The target was a bacterial TIGR02453 family protein.

Target sequence: MTEDKAIFSRETFRFFRDLEKNNRKEWMHENRDRYEAHIVAPFRRLLEALTPAVKKLNPAFDTGGRTGQNFSRINRDIRFAKDKSPYRAQMYLTLSEAAPKKLEAGQLYVGVSPDAVTAGFRIYGERRKGPLAEITRPRAVANVSWLDAQARSLGRNYESYWHATEKGEWVKHEGWPVDGKDWERLQAWIVRRKMKPAEAAKPQFVKEVETTFNDLMPLWRMTSGKDWNP

Starting nanobody (VHH), numbered sequentially along the chain: EVQLLESGGGLVQPGGSLRLSCAASGFTFSNSAMSWVRQAPGKGPEWVSGISGPDGTPYYADSVKGRFTISRDNSKNTLYLQMNSLRAEDTAVYYCAKHEYDEDLNDTRTYRGQGTLVTVSS

Folding the sequences together gives this model.
């Protein structure tokens, strides 16, 4: 890496810890400068730093830097969340082709929370219609051996979980889907690596994210690519 | 299988009232966040009102606050929307929706029914 400055700092994680303890609109207003300096600006720098590598992986990935597309909103959707506090003490950068509709296409992402940074791949969609139902799950069911080989190749540095609706409830399963039955019913899937805050504050962080995206791009192509072949 | 069946739509004059119902099945109704979403001709979907599962807290879009009341009857697996002081801009197909919020994604999976048409016209 040729840059001297880290993307994130201890101030990033301190802000999120303080937000958890003071999750109120008045506190955010009083601390807006911290939010801008230690969350918003670093995430914009991260996207800028990653853009060349991301565009080489897929020129069609949206790197436009718009909130709601590349950057998650800090506001919690309290209409549906069990936790009614106004803010989430976390932020995501996401990359995908179908920028307006993140639920229907695979995404590469970087997430920051009070105690961890993650970089990974995720996909989710509807049970009966849309790309997950019509393209991704049939491909996965037909290629379980290829997926098992990907799991072995990625190894212990990568964790996985997936979700399905089971008897009317949204159920989380740790690990990779095991067999074709699991893949057939999968509705959300995450594969990621986890880093401690100290690791994400180092100059090497951007390279670590680029390596992670390279490692996970085969999963993106399998789940979301138009002309995928094993 | 999640099923949602809306009813109670119709033609009503401005200032009038309607009550929409949604019969729900295939999931634990009492634990689910539910909402009403409407779609006017030629426009995108608009969230109107919602109600939390466990605590029953209601939420409203600014455009309907004070005029609409959401409620649920968990013993009948039924969601309601009482619409009062109706205006022409309330004309839309109204959909009952079940939501599953994913805390990790800060996003919501939505199941909706076929809808019921409400027309507010002189």
């Amino acid at each position: 890496m040729t840059e001297d400055k880290a993307i994130f700092s201890r101030e990033t994680f301190r802000f999120f810890r303080d937000l958890e303890k003071n999750n109120r609109k008045e506190w955010m207003h009083e601390n807006r400068d911290r939010y801008e300096a230690h969350i918003v600006a670093p995430f914009r720098r991260l996207l800028e730093a990653l853009t060349p590598a991301v565009k080489k992986l897929n020129p069609a990935f949206d790197t436009g830097g718009r909130t709601g597309q590349n950057f998650s909103r800090i506001n919690r959707d309290i209409r549906f969340a069990k936790d009614k506090s106004p803010y989430r003490a976390q932020m995501y950068l996401t990359l995908s082709e179908a920028a307006p509709k993140k639920l229907e296409a695979g995404q590469l992402y970087v997430g920051v929370s009070p105690d961890a940074v993650t970089a990974g791949f995720r996909i989710y969609g509807e049970r009966r219609k849309g790309p997950l139902a019509e393209i991704t799950r049939p491909r996965a069911v037909a290629n379980v051996s290829w997926l098992d080989a990907q799991a072995r190749s990625l190894g212990r540095n990568y964790e996985s979980y997936w979700h399905a609706t089971e008897k009317g409830e949204w159920v989380k399963h740790e690990g990779w889907p095991v067999d074709g039955k699991d893949w057939e019913r999968l509705q959300a899937w995450i594969v990621r690596r986890k880093m401690k805050p100290a690791e994400a504050a180092k100059p090497q962080f951007v390279k670590e994210v680029e390596t992670t995206f390279n490692d996970l791009m085969p999963l993106w192509r399998m789940t979301s690519g138009k002309d995928w072949n094993p | 299988e999640v099923q949602l069946l809306e009813s109670g739509g119709g033609l009503v004059q401005p200032g009038g009232s309607l009550r929409l119902s949604c019969a729900a099945s295939g999931f634990t109704f009492s634990n689910s966040a539910m909402s009403w979403v409407r779609q006017a001709p030629g426009k995108g979907p608009e969230w109107v009102s919602g109600i939390s599962g466990p605590d029953g807290t209601p939420y409203y879009a600014d455009s309907v606050k004070g005029r609409f009341t959401i409620s649920r009857d968990n013993s009948k697996n039924t969601l309601y929307l009482q619409m009062n002081s109706l205006r022409a801009e309330d004309t839309a197909v109204y959909y009952c929706a079940k939501h599953e919020y994913d805390e990790d994604l800060n996003d919501t999976r939505t199941y909706r029914g076929q809808g019921t048409l409400v027309t507010v016209s002189s």

All structures and binding changes were predicted by a computational model, not measured.

## Mutant 1: Y59Q

The swap Y59Q replaced a tyrosine in the binder's CDR2 that rested against target R79. Predicted affinity was essentially unchanged, and the starting design remained the baseline. The glutamine could not be placed reliably, so the contacts did not explain this tolerance.

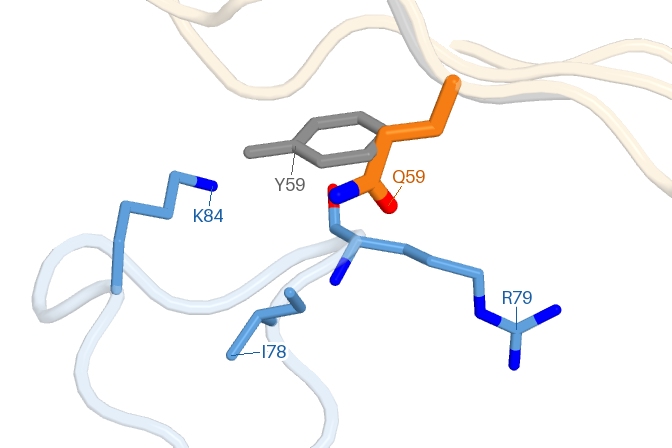
Y59Q overlaid on the baseline's pose near target I78, R79 and K84, with the old side chain gray, the new one orange and target residues blue. The close-ups each come from a single predicted structure, whose polar contacts are dashed; the text follows the consensus of the predictions, so the two can differ.

## Mutant 2: T28R

In CDR1, T28R replaced a threonine hydrogen-bonded to target E169. The swap was predicted to be tolerated without benefit and was not kept. The arginine lay against E169 and bonded to it through the backbone, while binder D107 gained packing on target Y124. No salt bridge appeared, which may explain why the added charge brought nothing.

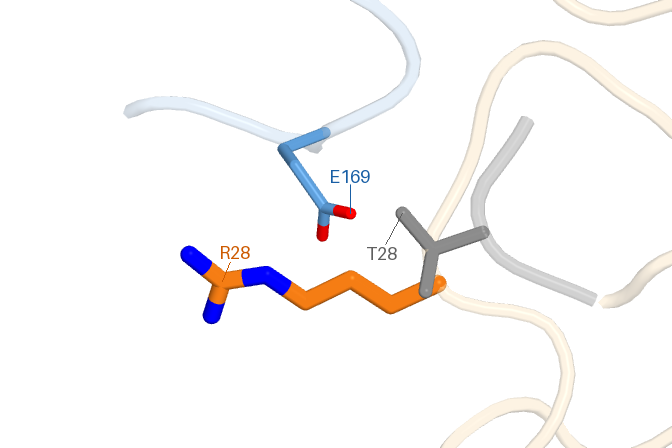
T28R beside target E169.

## Mutant 3: Y59D, D104I and D107W

This mutant combined Y59D, next to target R79, with D104I and D107W in CDR3. Binder D104 had hydrogen-bonded to target Y161 and, through its backbone, to R88 and Y92; binder D107 had touched target L103 and bonded to Y124. Predicted affinity decreased, and the baseline stood. The new side chains' positions were uncertain, so lost hydrogen bonds were only one possible cause.

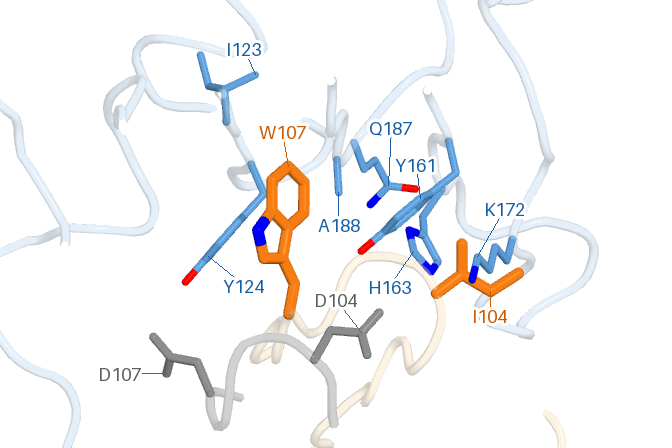
D104I and D107W overlaid on the baseline's pose, near target Y124, Y161, H163 and K172.

## Mutant 4: D102I

D102I replaced a CDR3 aspartate that only grazed target H163 and W170. The mutant was expected to be a stronger binder and became the baseline. The isoleucine packed against W170, suggesting that a nonpolar side chain suited the broad indole ring better than a carboxylate, which is costly to remove from water.

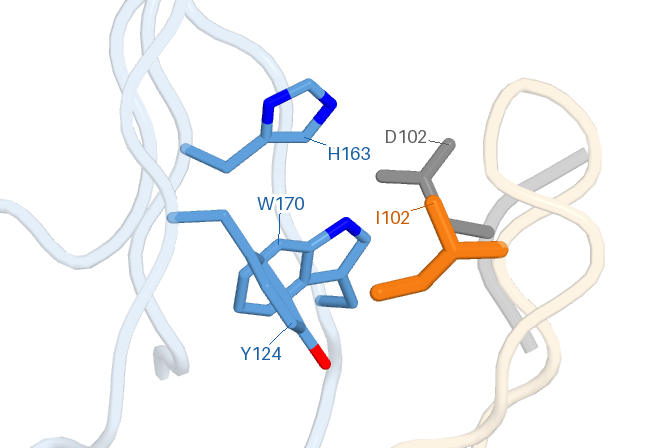
D102I with target Y124, H163 and W170.

## Mutant 5: Y59V and Y111H

Y59V shortened the binder residue lying on target R79, and Y111H replaced a CDR3 tyrosine hydrogen-bonded to target T165. Together they were predicted to destabilize the complex greatly, and both were dropped. Neither new residue had a well-defined position. Shorter side chains may have failed to reach the tyrosines' partners, but their effects could not be separated.

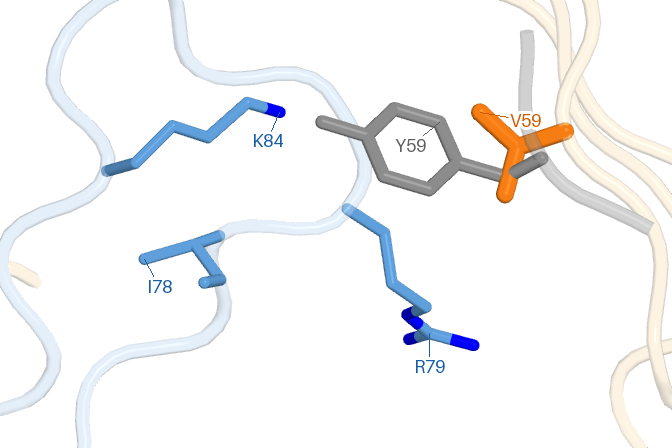
Y59V with target I78, R79 and K84.

## Mutant 6: N106D

N106D put a charge on a CDR3 residue that had contacted target R88 and hydrogen-bonded to the backbone of target N75. By the model, this mutant was less likely to bind, leaving the baseline unchanged. The aspartate's placement was unclear. Its side chain cannot donate a hydrogen bond as asparagine's does, which may have mattered in this version of the loop.

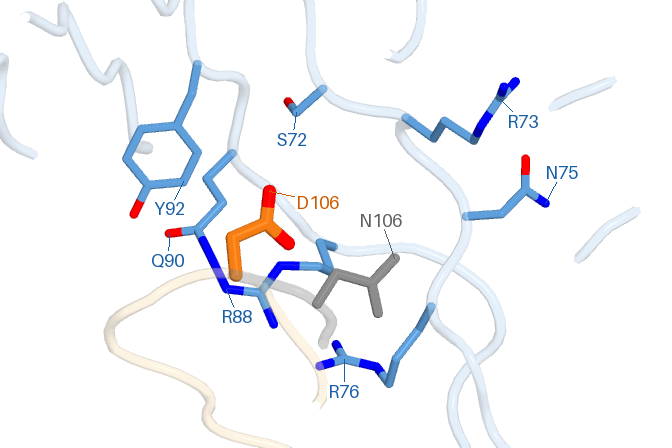
N106D with target N75, R76, R88 and Y92.

## Mutant 7: E100Q

E100Q neutralized a CDR3 glutamate that lay against target W170 and hydrogen-bonded to its backbone. Predicted affinity increased, and the swap was carried forward.

The glutamine kept those contacts and also packed against target E169, which gained a salt bridge to binder K98. Removing a negative charge near E169 probably relieved repulsion. Elsewhere, binder D104 settled against target Y161 and K172 but lost its backbone bond to Y92, while binder L105 lost packing on target R122 and binder R109 its bond to the target G125 backbone.

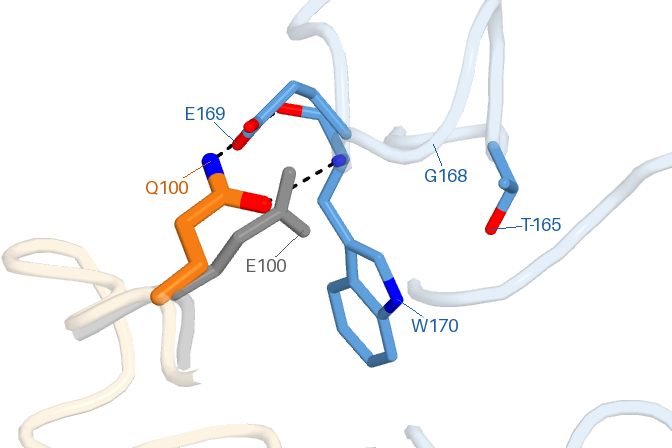
E100Q with target T165, G168, E169 and W170.

## Mutant 8: F27Y, D104T and L105P

F27Y altered a CDR1 contact with target G168, D104T replaced a residue resting on target Y161 and salt-bridged to K172, and L105P replaced a leucine nestled among target Y124, W170 and I190. A much weaker binder was expected, and the mutant was set aside. None of the new residues could be located with confidence. Loss of the salt bridge or proline's constraint on the CDR3 backbone may have contributed.

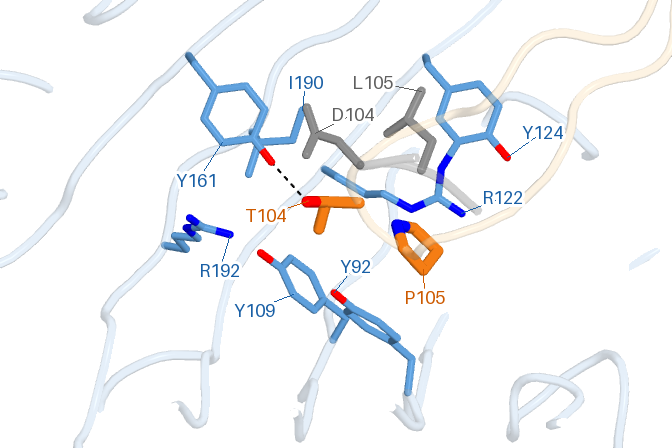
D104T and L105P with target R122, Y124, Y161 and I190.

## Mutant 9: P54D

In CDR2, P54D replaced a proline at the edge of contact with target K82. The model found binding about equally likely, so the baseline was retained. The aspartate also only brushed K82, and binder framework residue W47 lost its packing on target R79. The opposite charges apparently did not pair closely enough to help.

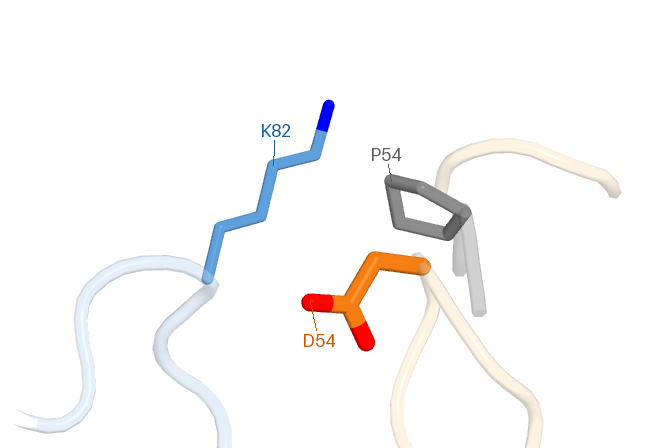
P54D beside target K82.

## Mutant 10: N106D, D107L and R109I

N106D, D107L and R109I were made together in CDR3. In the baseline, binder N106 and D107 had packed against and hydrogen-bonded to target R88 and Y124, respectively, and binder R109 had lain on target W170. Predicted affinity increased sharply, and all three swaps entered the baseline.

Binder D106 packed against target R88 and Y92, forming a salt bridge with the former and a hydrogen bond with the latter. Binder L107 contacted target Y124 and W170, and I109 maintained the packing on W170. Binder D104 gained hydrogen bonds to target Y161 and H163 but lost packing on K172. The aliphatic residues probably suited this aromatic surface. Since N106D alone had been predicted to be damaging, its value appeared to depend on the surrounding loop, which now also carried Q100.

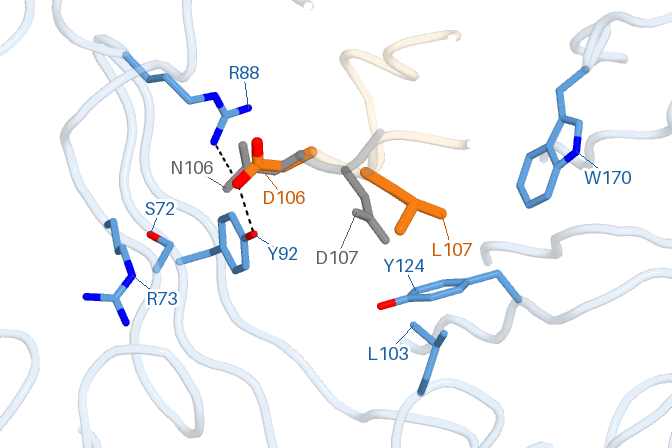
N106D and D107L with target R88, Y92, Y124 and W170.

## Mutant 11: D106V

D106V removed the binder carboxylate that paired with target R88 and hydrogen-bonded to Y92. The swap was predicted to be damaging, and D106 stayed. Valine still packed against both residues but made neither polar interaction, suggesting that filling the space was not enough here.

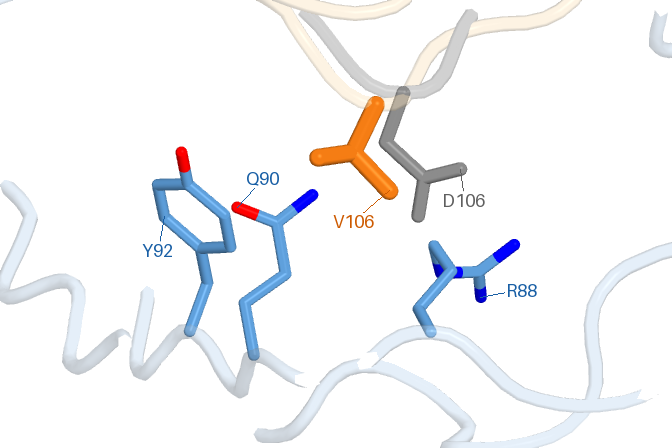
D106V with target R88, Q90 and Y92.

## Mutant 12: E103D and L107I

E103D shortened the CDR3 glutamate salt-bridged to target R76, and L107I changed the branching of the leucine on target Y124 and W170. The pair was predicted to be tolerated, with no gain, and was not adopted. Binder D103 instead formed a salt bridge and a backbone hydrogen bond with target R88. Binder I107 kept the leucine's partners, although L105 lost contact with target W170. Preserving acidic and aliphatic character probably allowed comparable interactions.

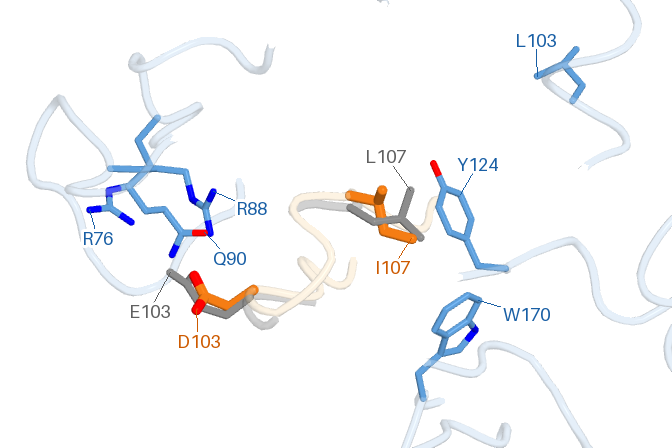
E103D and L107I with target R76, R88, Y124 and W170.

## Mutant 13: A33P and P54D

A33P in CDR1 was combined with P54D in CDR2. In the baseline, binder A33 had only skimmed target R79 and F80, and P54 had made no consistent contact. The swaps were predicted to stabilize the complex, and both were kept.

P33 packed against target F80, and D54 against target K82. The proline ring may have offered F80 more nonpolar surface. P54D alone had made little difference, but on an earlier baseline, so the gain could not be assigned to A33P alone.

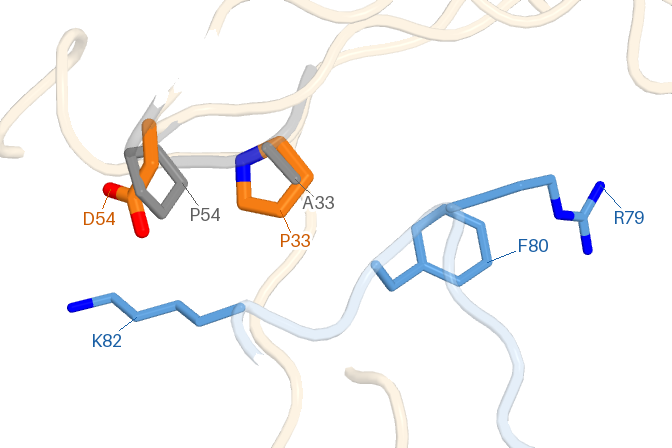
A33P and P54D with target R79, F80 and K82.

## Mutant 14: Y59M, L105H and Y111I

Y59M replaced the tyrosine now lying on target I78 and R79. L105H replaced a leucine that packed against target W170 and I190 and bonded through its backbone to R122, while Y111I altered a marginal contact with target T165, G168 and W170. By the model, the mutant was far less likely to bind, and the baseline held.

M59 retained only R79, and I111 had no stable partner. H105 kept R122 and I190, touched target A188 and hydrogen-bonded to H163, but left W170. Although binder I102 and D104 gained contacts, binder P33 and Y101 came off target F80, and Y101 lost its bond to target R88. Poorer coverage of F80 and W170 was a plausible cause, though no single swap was isolated.

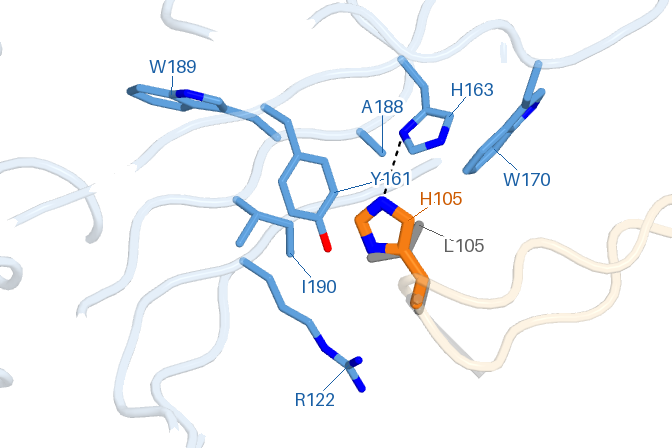
L105H with target R122, H163, W170, A188 and I190.

## Mutant 15: L107N

L107N put a polar amide in place of the binder leucine lying against target Y124 and W170. Predicted affinity decreased steeply, and leucine was retained. The asparagine touched and hydrogen-bonded to Y124 but no longer reached W170. Binder Y111 gained a bond to target T165, whereas binder Y59, Y101 and E103 lost interactions with target I78, R88 and R76, respectively. The new hydrogen bonds apparently could not make up for lost nonpolar packing and these wider changes.

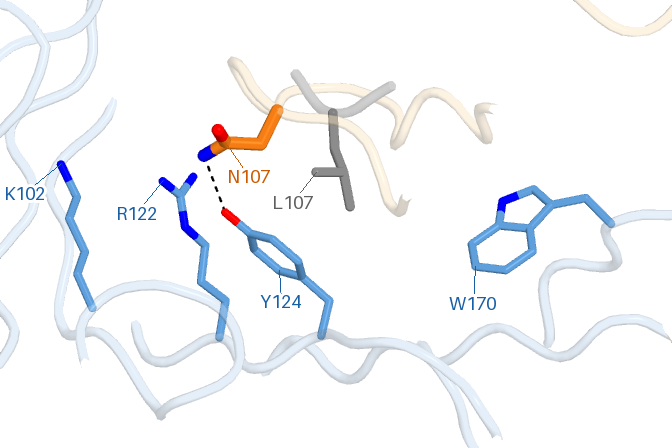
L107N with target R122, Y124 and W170.

## Final design and target preferences

Mutant 13 was the best design overall and was expected to be a much stronger binder than the starting nanobody. It carried A33P, P54D, E100Q, D102I, N106D, D107L and R109I.

Final sequence: EVQLLESGGGLVQPGGSLRLSCAASGFTFSNSPMSWVRQAPGKGPEWVSGISGDDGTPYYADSVKGRFTISRDNSKNTLYLQMNSLRAEDTAVYYCAKHQYIEDLDLTITYRGQGTLVTVSS

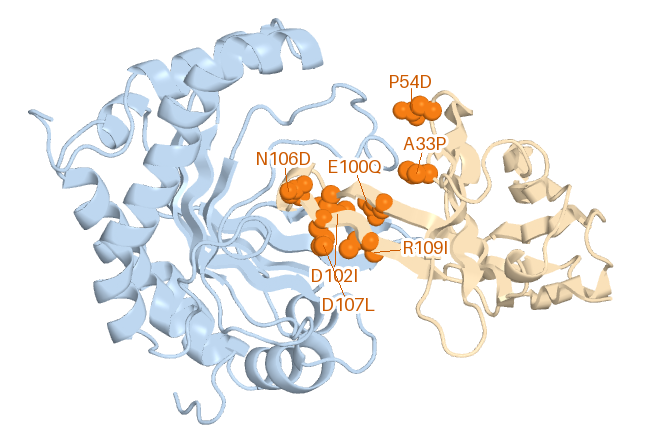
The final complex, with the target pale blue, the binder pale orange and side chains that differ from the start as orange spheres.

The predictions favored a CDR3 that covered target W170 and nearby Y124 and I190 with aliphatic side chains, at binder positions 102, 105, 107 and 109, and placed neutral glutamine at 100 beside target E169. Acidic residues fitted where they had basic partners: binder 103 with target R76 or R88, 104 with K172, and 106 with R88, the last only in the remodelled loop. Around target I78 to K82, the favored design supplied packing from binder P33, H99, Y101 and T108 on F80, W47 and Y59 on R79, and D54 on K82.

The predictions argued most directly against a small polar residue at binder position 107 and against losing the carboxylate at 106 once it was paired. Combinations that replaced binder D104, L105 or Y111 also fared poorly, although those positions were never changed alone.